Side-chain replacements in a minibinder against Gp10

The surface of Gp10 covered by this binder consists of exposed β-strands and neighboring helices, with hydrophobic side chains set among acidic and basic ones. The target comes from an unclassified Caudoviricetes virus, and the binder has 91 residues. All structures and binding outcomes here are computational estimates, and none has been measured.

Target sequence: MMAVIRTRDGELRNLYDVRPNAYNWGEQLELVYSLLDEALAGASVGGIWRNKNPTPIVSLKYPYTTFEVESSKEDNEHGLMVYVDIEFFDRGLTSGGIDKLADLVNNELDHKRHLYDKYYVRTELEHDRDIPDETDRELLRRSVAMTFYIERRES

Starting binder sequence: MDFLLEMEGREFYVILDLLSISDNEDIGRRRYRYNMRVYRYDSDDGELEYLFSQEFIIRVDLDDDPEDSEDFLQKLLQVPANTVWDEVIRQ

Co-folded model of the target and the binder:
């Protein structure tokens, strides 16, 4: 039991501390994708892809988003720490489009806590930077690195 | 909404403020956005010491039954407990 809450009317509520039996990598990837998808709210017209966008060049839509995931199983009681490198791609004269995508993600996730279904998640921005593309000067790129601390809270 | 939270023999006073509710019908999700203010509570003299504030979001699927108020309340109270654990107890 992790905590006891007392309301103004004197009611006591016990909050339990549930240790996950096992983490499922696929579930964690789906959770990360789901939070990014919600934050971007349809603004990433070319999609949100893990690792790379598989769309053929002739059908490619901009802007689009990729993310790469690295997880560390912590030797502690906090659950799983997932490092997510998010990258936005656009074409045009200015970075306004990718700056907007980064704002959407940062505003929704930076220094925030989330509860969805049985997951408790803490999200923190680690860094945000422009990436120059030395081979394709019309390609605009920006990277947002974020840590997701994920706990599975089954009753 | 406000309440006392006891954890590891320590007491905290917590105030939750609902900031907004928004629906996204494209993904079928409702977001309840809250801010918590957390104070250390000294039961001997009734004094409160401000510790921190933290914004959080509870997400529910729009097609889930929203009338299960006890389940939602349990989830709402869980976030402050987890936050105090992370920020104060484990530190």
């Amino acid at each position: 039991m992790m905590a006891v809450i007392r309301t103004r009317d004197g009611e006591l509520r016990n909050l339990y501390d549930v240790r996950p039996n096992a983490y499922n990598w696929g579930e964690q990837l789906e959770l990360v994708y789901s939070l990014l998808d919600e934050a971007l709210a349809g603004a990433s017209v070319g999609g949100i892809w893990r690792n790379k966008n598989p769309t053929p060049i002739v059908s490619l839509k901009y802007p689009y988003t990729t993310f790469e995931v690295e997880s560390s199983k912590e030797d502690n009681e906090h659950g799983l720490m997932v490092y997510v490198d998010i990258e936005f791609f656009d074409r045009g004269l200015t970075s306004g489009g990718i700056d907007k995508l980064a704002d959407l993600v940062n505003n929704e996730l930076d220094h925030k806590r989330h509860l969805y279904d049985k997951y408790y998640v803490r999200t923190e921005l680690e860094h945000d930077r422009d990436i120059p593309d030395e081979t394709d000067r019309e390609l605009l790129r920006r990277s947002v690195a974020m840590t997701f601390y994920i706990e599975r809270r089954e009753s | 909404m406000d309440f006392l939270l006891e954890m590891e023999g320590r007491e905290f006073y917590v105030i939750l403020d609902l900031l907004s509710i928004s629906d996204n019908e494209d993904i079928g999700r409702r977001r309840y956005r809250y801010n918590m203010r957390v104070y250390r509570y000294d039961s001997d003299d009734g004094e409160l010491e401000y510790l921190f504030s933290q914004e959080f979001i509870i997400r529910v699927d729009l097609d889930d039954d929203p009338e299960d108020s006890e389940d939602f309340l349990q989830k709402l109270l869980q976030v402050p407990a987890n936050t105090v654990w992370d920020e104060v107890i484990r530190q």

The binder's first strand pairs with the backbone of target Val4 and Arg6, and its fourth with target Arg113 and Leu115, while its helix lies across nearby side chains. Every replacement is in the binder. Each mutant is compared with the reference, the best design so far, which is initially the starting sequence.

What does L77N do to a helix leucine that packs against target Ile5 and Leu15? It is predicted to weaken binding greatly, and the model finds no reliable placement for the mutant. Asparagine is close to leucine in size, but its polar amide is probably a poor partner for these hydrophobic side chains.

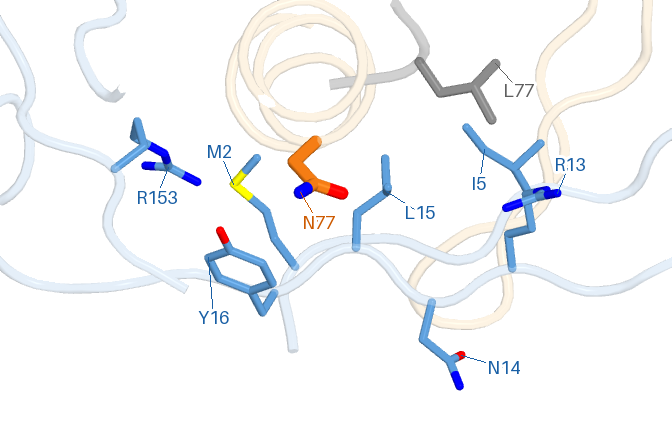
L77N, overlaid on the reference pose near target Ile5, Arg13 and Leu15, with the old side chain gray, the new one orange and target residues blue. Dashes in these pictures mark polar contacts in a single prediction; a bond that most other predictions lack is treated as absent in the text.

How does R29E fare, given that this third-strand arginine hydrogen-bonds to target Ser34 and Tyr116, rests against that tyrosine and forms a salt bridge with Glu38? The mutant is far less likely to bind, by the model, and its position on the target is uncertain. Glutamate probably cannot reproduce arginine's hydrogen bonds and may repel Glu38.

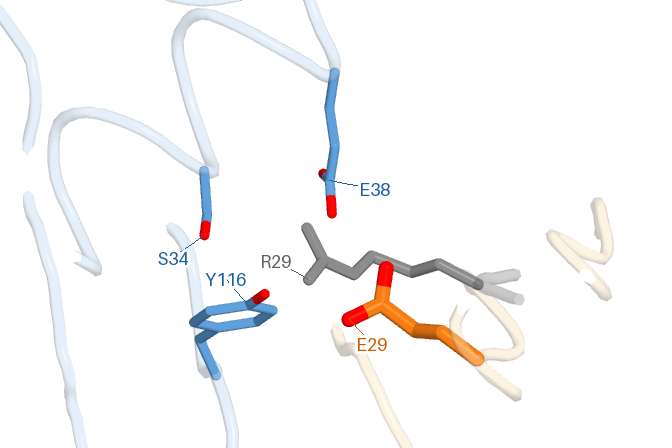
R29E with target Ser34, Glu38 and Tyr116.

What happens with Y13F, which removes the hydroxyl from a second-strand tyrosine hydrogen-bonded to target Arg8? Predicted affinity is essentially unchanged, and the reference stays. Phenylalanine makes no lasting contact with the target, suggesting that the hydrogen bond contributes little.

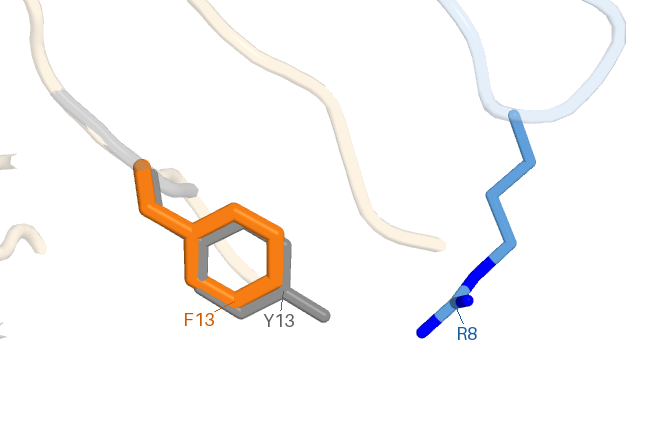
Y13F with target Arg8.

What follows from D26R, a charge reversal at a loop aspartate with no consistent target contact? Predicted affinity increases, and this mutant becomes the reference. Arg26 forms a salt bridge with target Asp37 and a hydrogen bond to its backbone. A long, positive side chain appears to suit the acidic helix carrying Asp37 and Glu38.

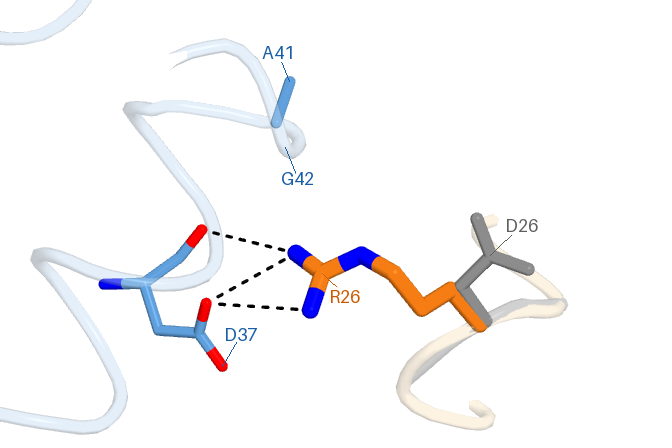
D26R with target Asp37, Ala41 and Gly42.

How does I57F affect the fourth strand, where isoleucine packs against target Lys112 and makes backbone hydrogen bonds with Arg113 and Leu115? The replacement is computed to be unfavorable and is dropped. Phenylalanine keeps those contacts and adds target His114, but binder Arg29 loses Ser34 and Glu38 and pairs with Asp117 instead. The larger ring may push the neighboring interactions out of alignment.

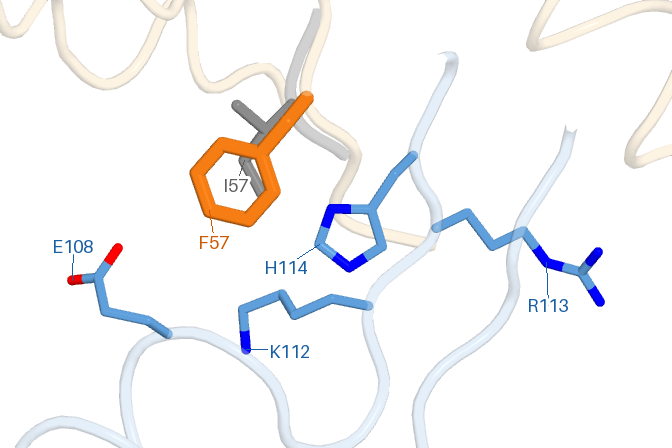
I57F with target Glu108, Lys112, Arg113 and His114.

What is the effect of E70P on a helix glutamate that forms a salt bridge with target Arg13? The mutant ranks about level with the reference and is not kept. Proline has no persistent target contact, so the salt bridge seems dispensable. Proline often disrupts helices, but any distortion here has little predicted cost.

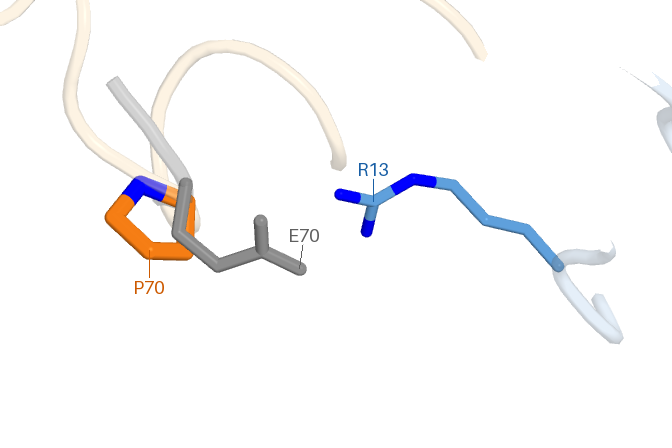
E70P with target Arg13.

Where does Q78D leave the design, when the original helix glutamine only grazes target Met1, Leu15 and Tyr16? Predicted binding is much the same, so the reference stands. Aspartate gains a salt bridge with target Arg153, while binder Arg59 stops packing against Glu38. The two changes may offset each other, and a new charge pair evidently need not improve the prediction.

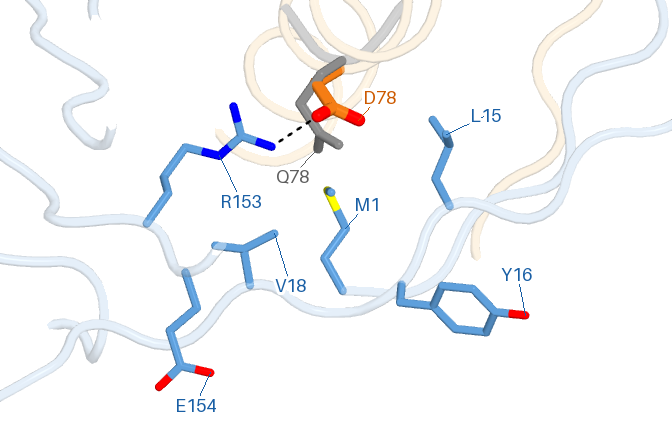
Q78D with target Met1, Leu15, Tyr16 and Arg153.

What comes of L4M, at a first-strand leucine that touches target Arg6 and pairs with its backbone? The model sees no real difference, and leucine stays. Methionine preserves both contacts, as might be expected when the hydrogen bond belongs to the main chain and both side chains offer similar nonpolar bulk.

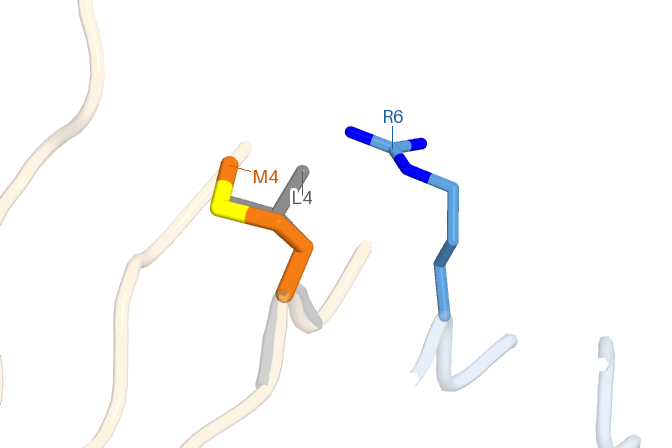
L4M with target Arg6.

How does the binder respond to K75T, where a helix lysine lies against target Leu115? This mutant ranks lower and is set aside. Threonine still touches Leu115, and new contacts appear elsewhere, including a salt bridge from binder Glu11 to target Arg6, so the contacts do not explain the decline. Possibly the short, β-branched threonine suits a helix less well than lysine.

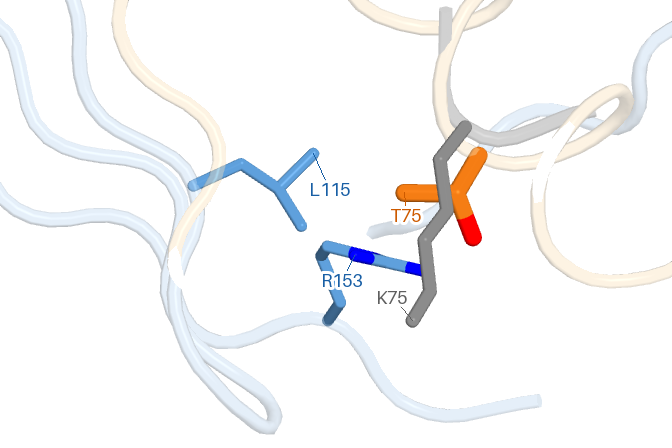
K75T with target Leu115 and Arg153.

What does R33E mean for a third-strand arginine that forms a salt bridge with target Glu108? Predicted affinity hardly moves, and the reference is retained. Glu33 makes no stable target contact, binder Arg31 loses target Glu38, and binder Arg59 loses target Leu35. The tolerance may arise because Arg31 and Arg59 also supply positive charge to Glu108.

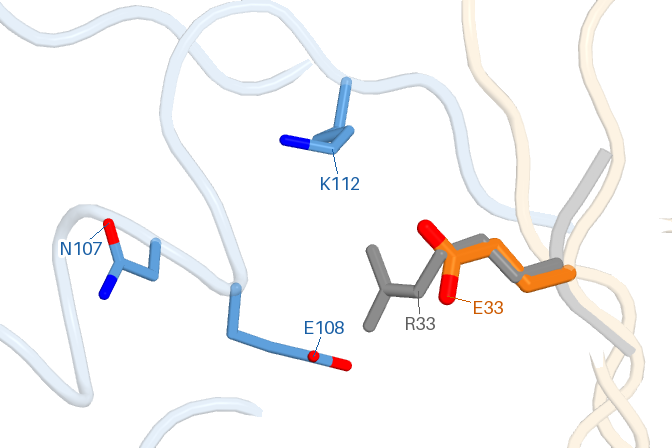
R33E with target Asn107, Glu108 and Lys112.

What about I57W, at the isoleucine that rests on target Lys112 within the paired fourth strand? It is predicted to weaken binding sharply and is discarded. Tryptophan keeps the backbone hydrogen bonds but packs against target Glu108 and His114 instead. Binder Arg29 again trades Ser34 and Glu38 for Asp117, binder Arg26 loses its hydrogen bond to Asp37, and binder Arg33 comes close to the like-charged target Lys112. Together with phenylalanine, this suggests limited room, with the larger ring causing more disruption.

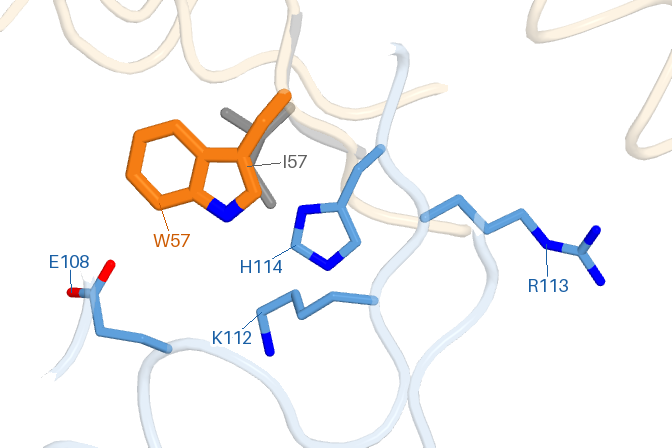
I57W with target Glu108, Lys112, Arg113 and His114.

How does M7S turn out, shortening a first-strand methionine that packs against target Met1? It is computed to be roughly neutral and is not carried forward. Serine hydrogen-bonds to the backbone of target Met2 and touches Ala3, perhaps making up for the lost packing. Binder Arg90 also approaches the like-charged target Arg122.

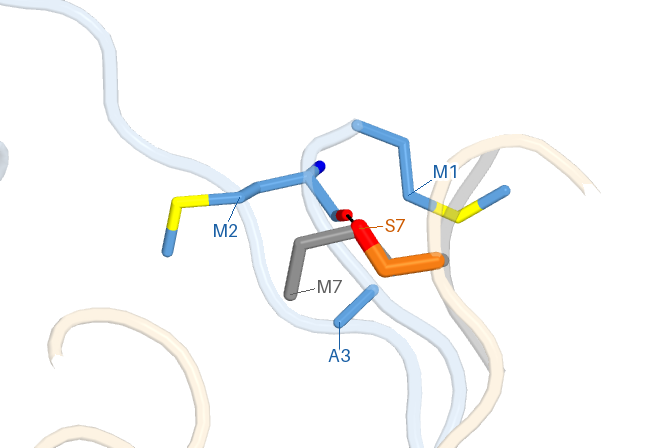
M7S with target Met1, Met2 and Ala3.

What results from R29K, which keeps the positive charge at the arginine contacting target Ser34, Glu38 and Tyr116? Predicted affinity decreases, so arginine remains. Lysine still lies against Tyr116, but makes neither hydrogen bond and pairs with Asp117 in place of Glu38. Binder Arg59 also loses target Leu35 and Glu108. Since glutamate costs more and lysine still falls short, both the charge and arginine's broad hydrogen-bonding group probably matter.

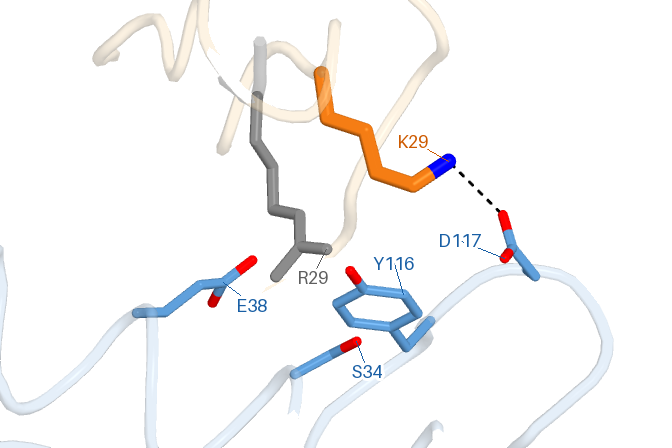
R29K with target Ser34, Glu38, Tyr116 and Asp117.

How does W85E play out at a helix tryptophan that packs against target Met1? It is predicted to strengthen binding, and the mutant becomes the reference. Glutamate still touches Met1 and adds a salt bridge with target Arg153. Binder Glu55 gains a salt bridge with target Lys112, and binder Gln78 reaches target Asp17 and Tyr120, although binder Arg29 loses its salt bridge with Glu38 and Thr83 its hydrogen bond to Tyr120. An acid probably suits this basic neighborhood, but because Q78D also reaches Arg153 without a gain, the wider rearrangement may share the credit.

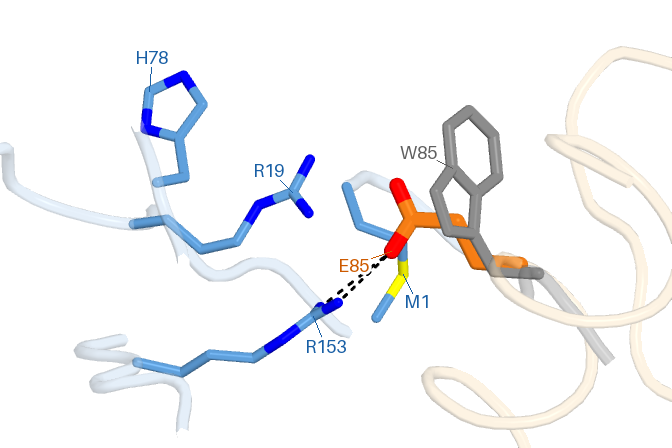
W85E with target Met1, Arg19, His78 and Arg153.

What does F3M change at a first-strand phenylalanine resting on target Ile5? The mutant is about as likely to bind as the reference, by the model, and is not adopted. Methionine maintains the Ile5 contact, although binder Asp2 stops packing against target Arg8 and the Glu55 salt bridge disappears. Nonpolar packing seems sufficient here, with or without a ring.

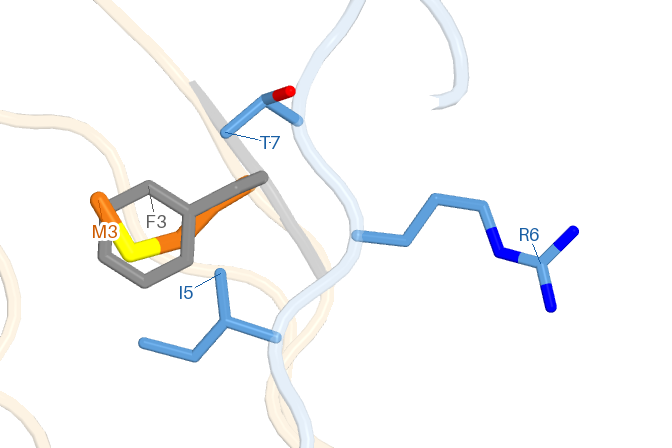
F3M with target Ile5, Arg6 and Thr7.

The best design overall is D26R/W85E, which ranks far higher than the start and has a confidently predicted interface.

Final binder sequence: MDFLLEMEGREFYVILDLLSISDNERIGRRRYRYNMRVYRYDSDDGELEYLFSQEFIIRVDLDDDPEDSEDFLQKLLQVPANTVEDEVIRQ

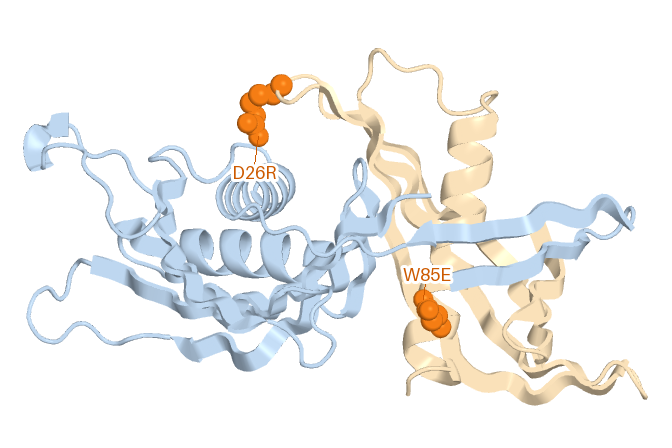
The final complex, with the target pale blue, the binder pale orange and the replaced side chains Arg26 and Glu85 as orange spheres.

For this target, the predictions favor a binder that pairs strands with Gp10 at Val4 and Arg6 and at Arg113 and Leu115, supported by well-fitted side chains. On the binder, they favor hydrophobic leucine at 77 against target Ile5, compact isoleucine at 57 beside target Lys112, and lysine over threonine at 75. Toward the target's helix bearing Ser34, Asp37 and Glu38, they favor arginine at binder positions 26 and 29, and near target Arg153 they favor glutamate at 85. Binder Arg31 and Arg59 also contact the target's acidic residues, but their importance is untested.

Binder positions 3, 4, 7, 13, 33, 70 and 78 tolerate the replacements tried. The predictions argue against a polar amide at 77, aromatic bulk at 57, and either glutamate or lysine at 29, and they show that gaining or losing a single salt bridge is an unreliable guide to the outcome.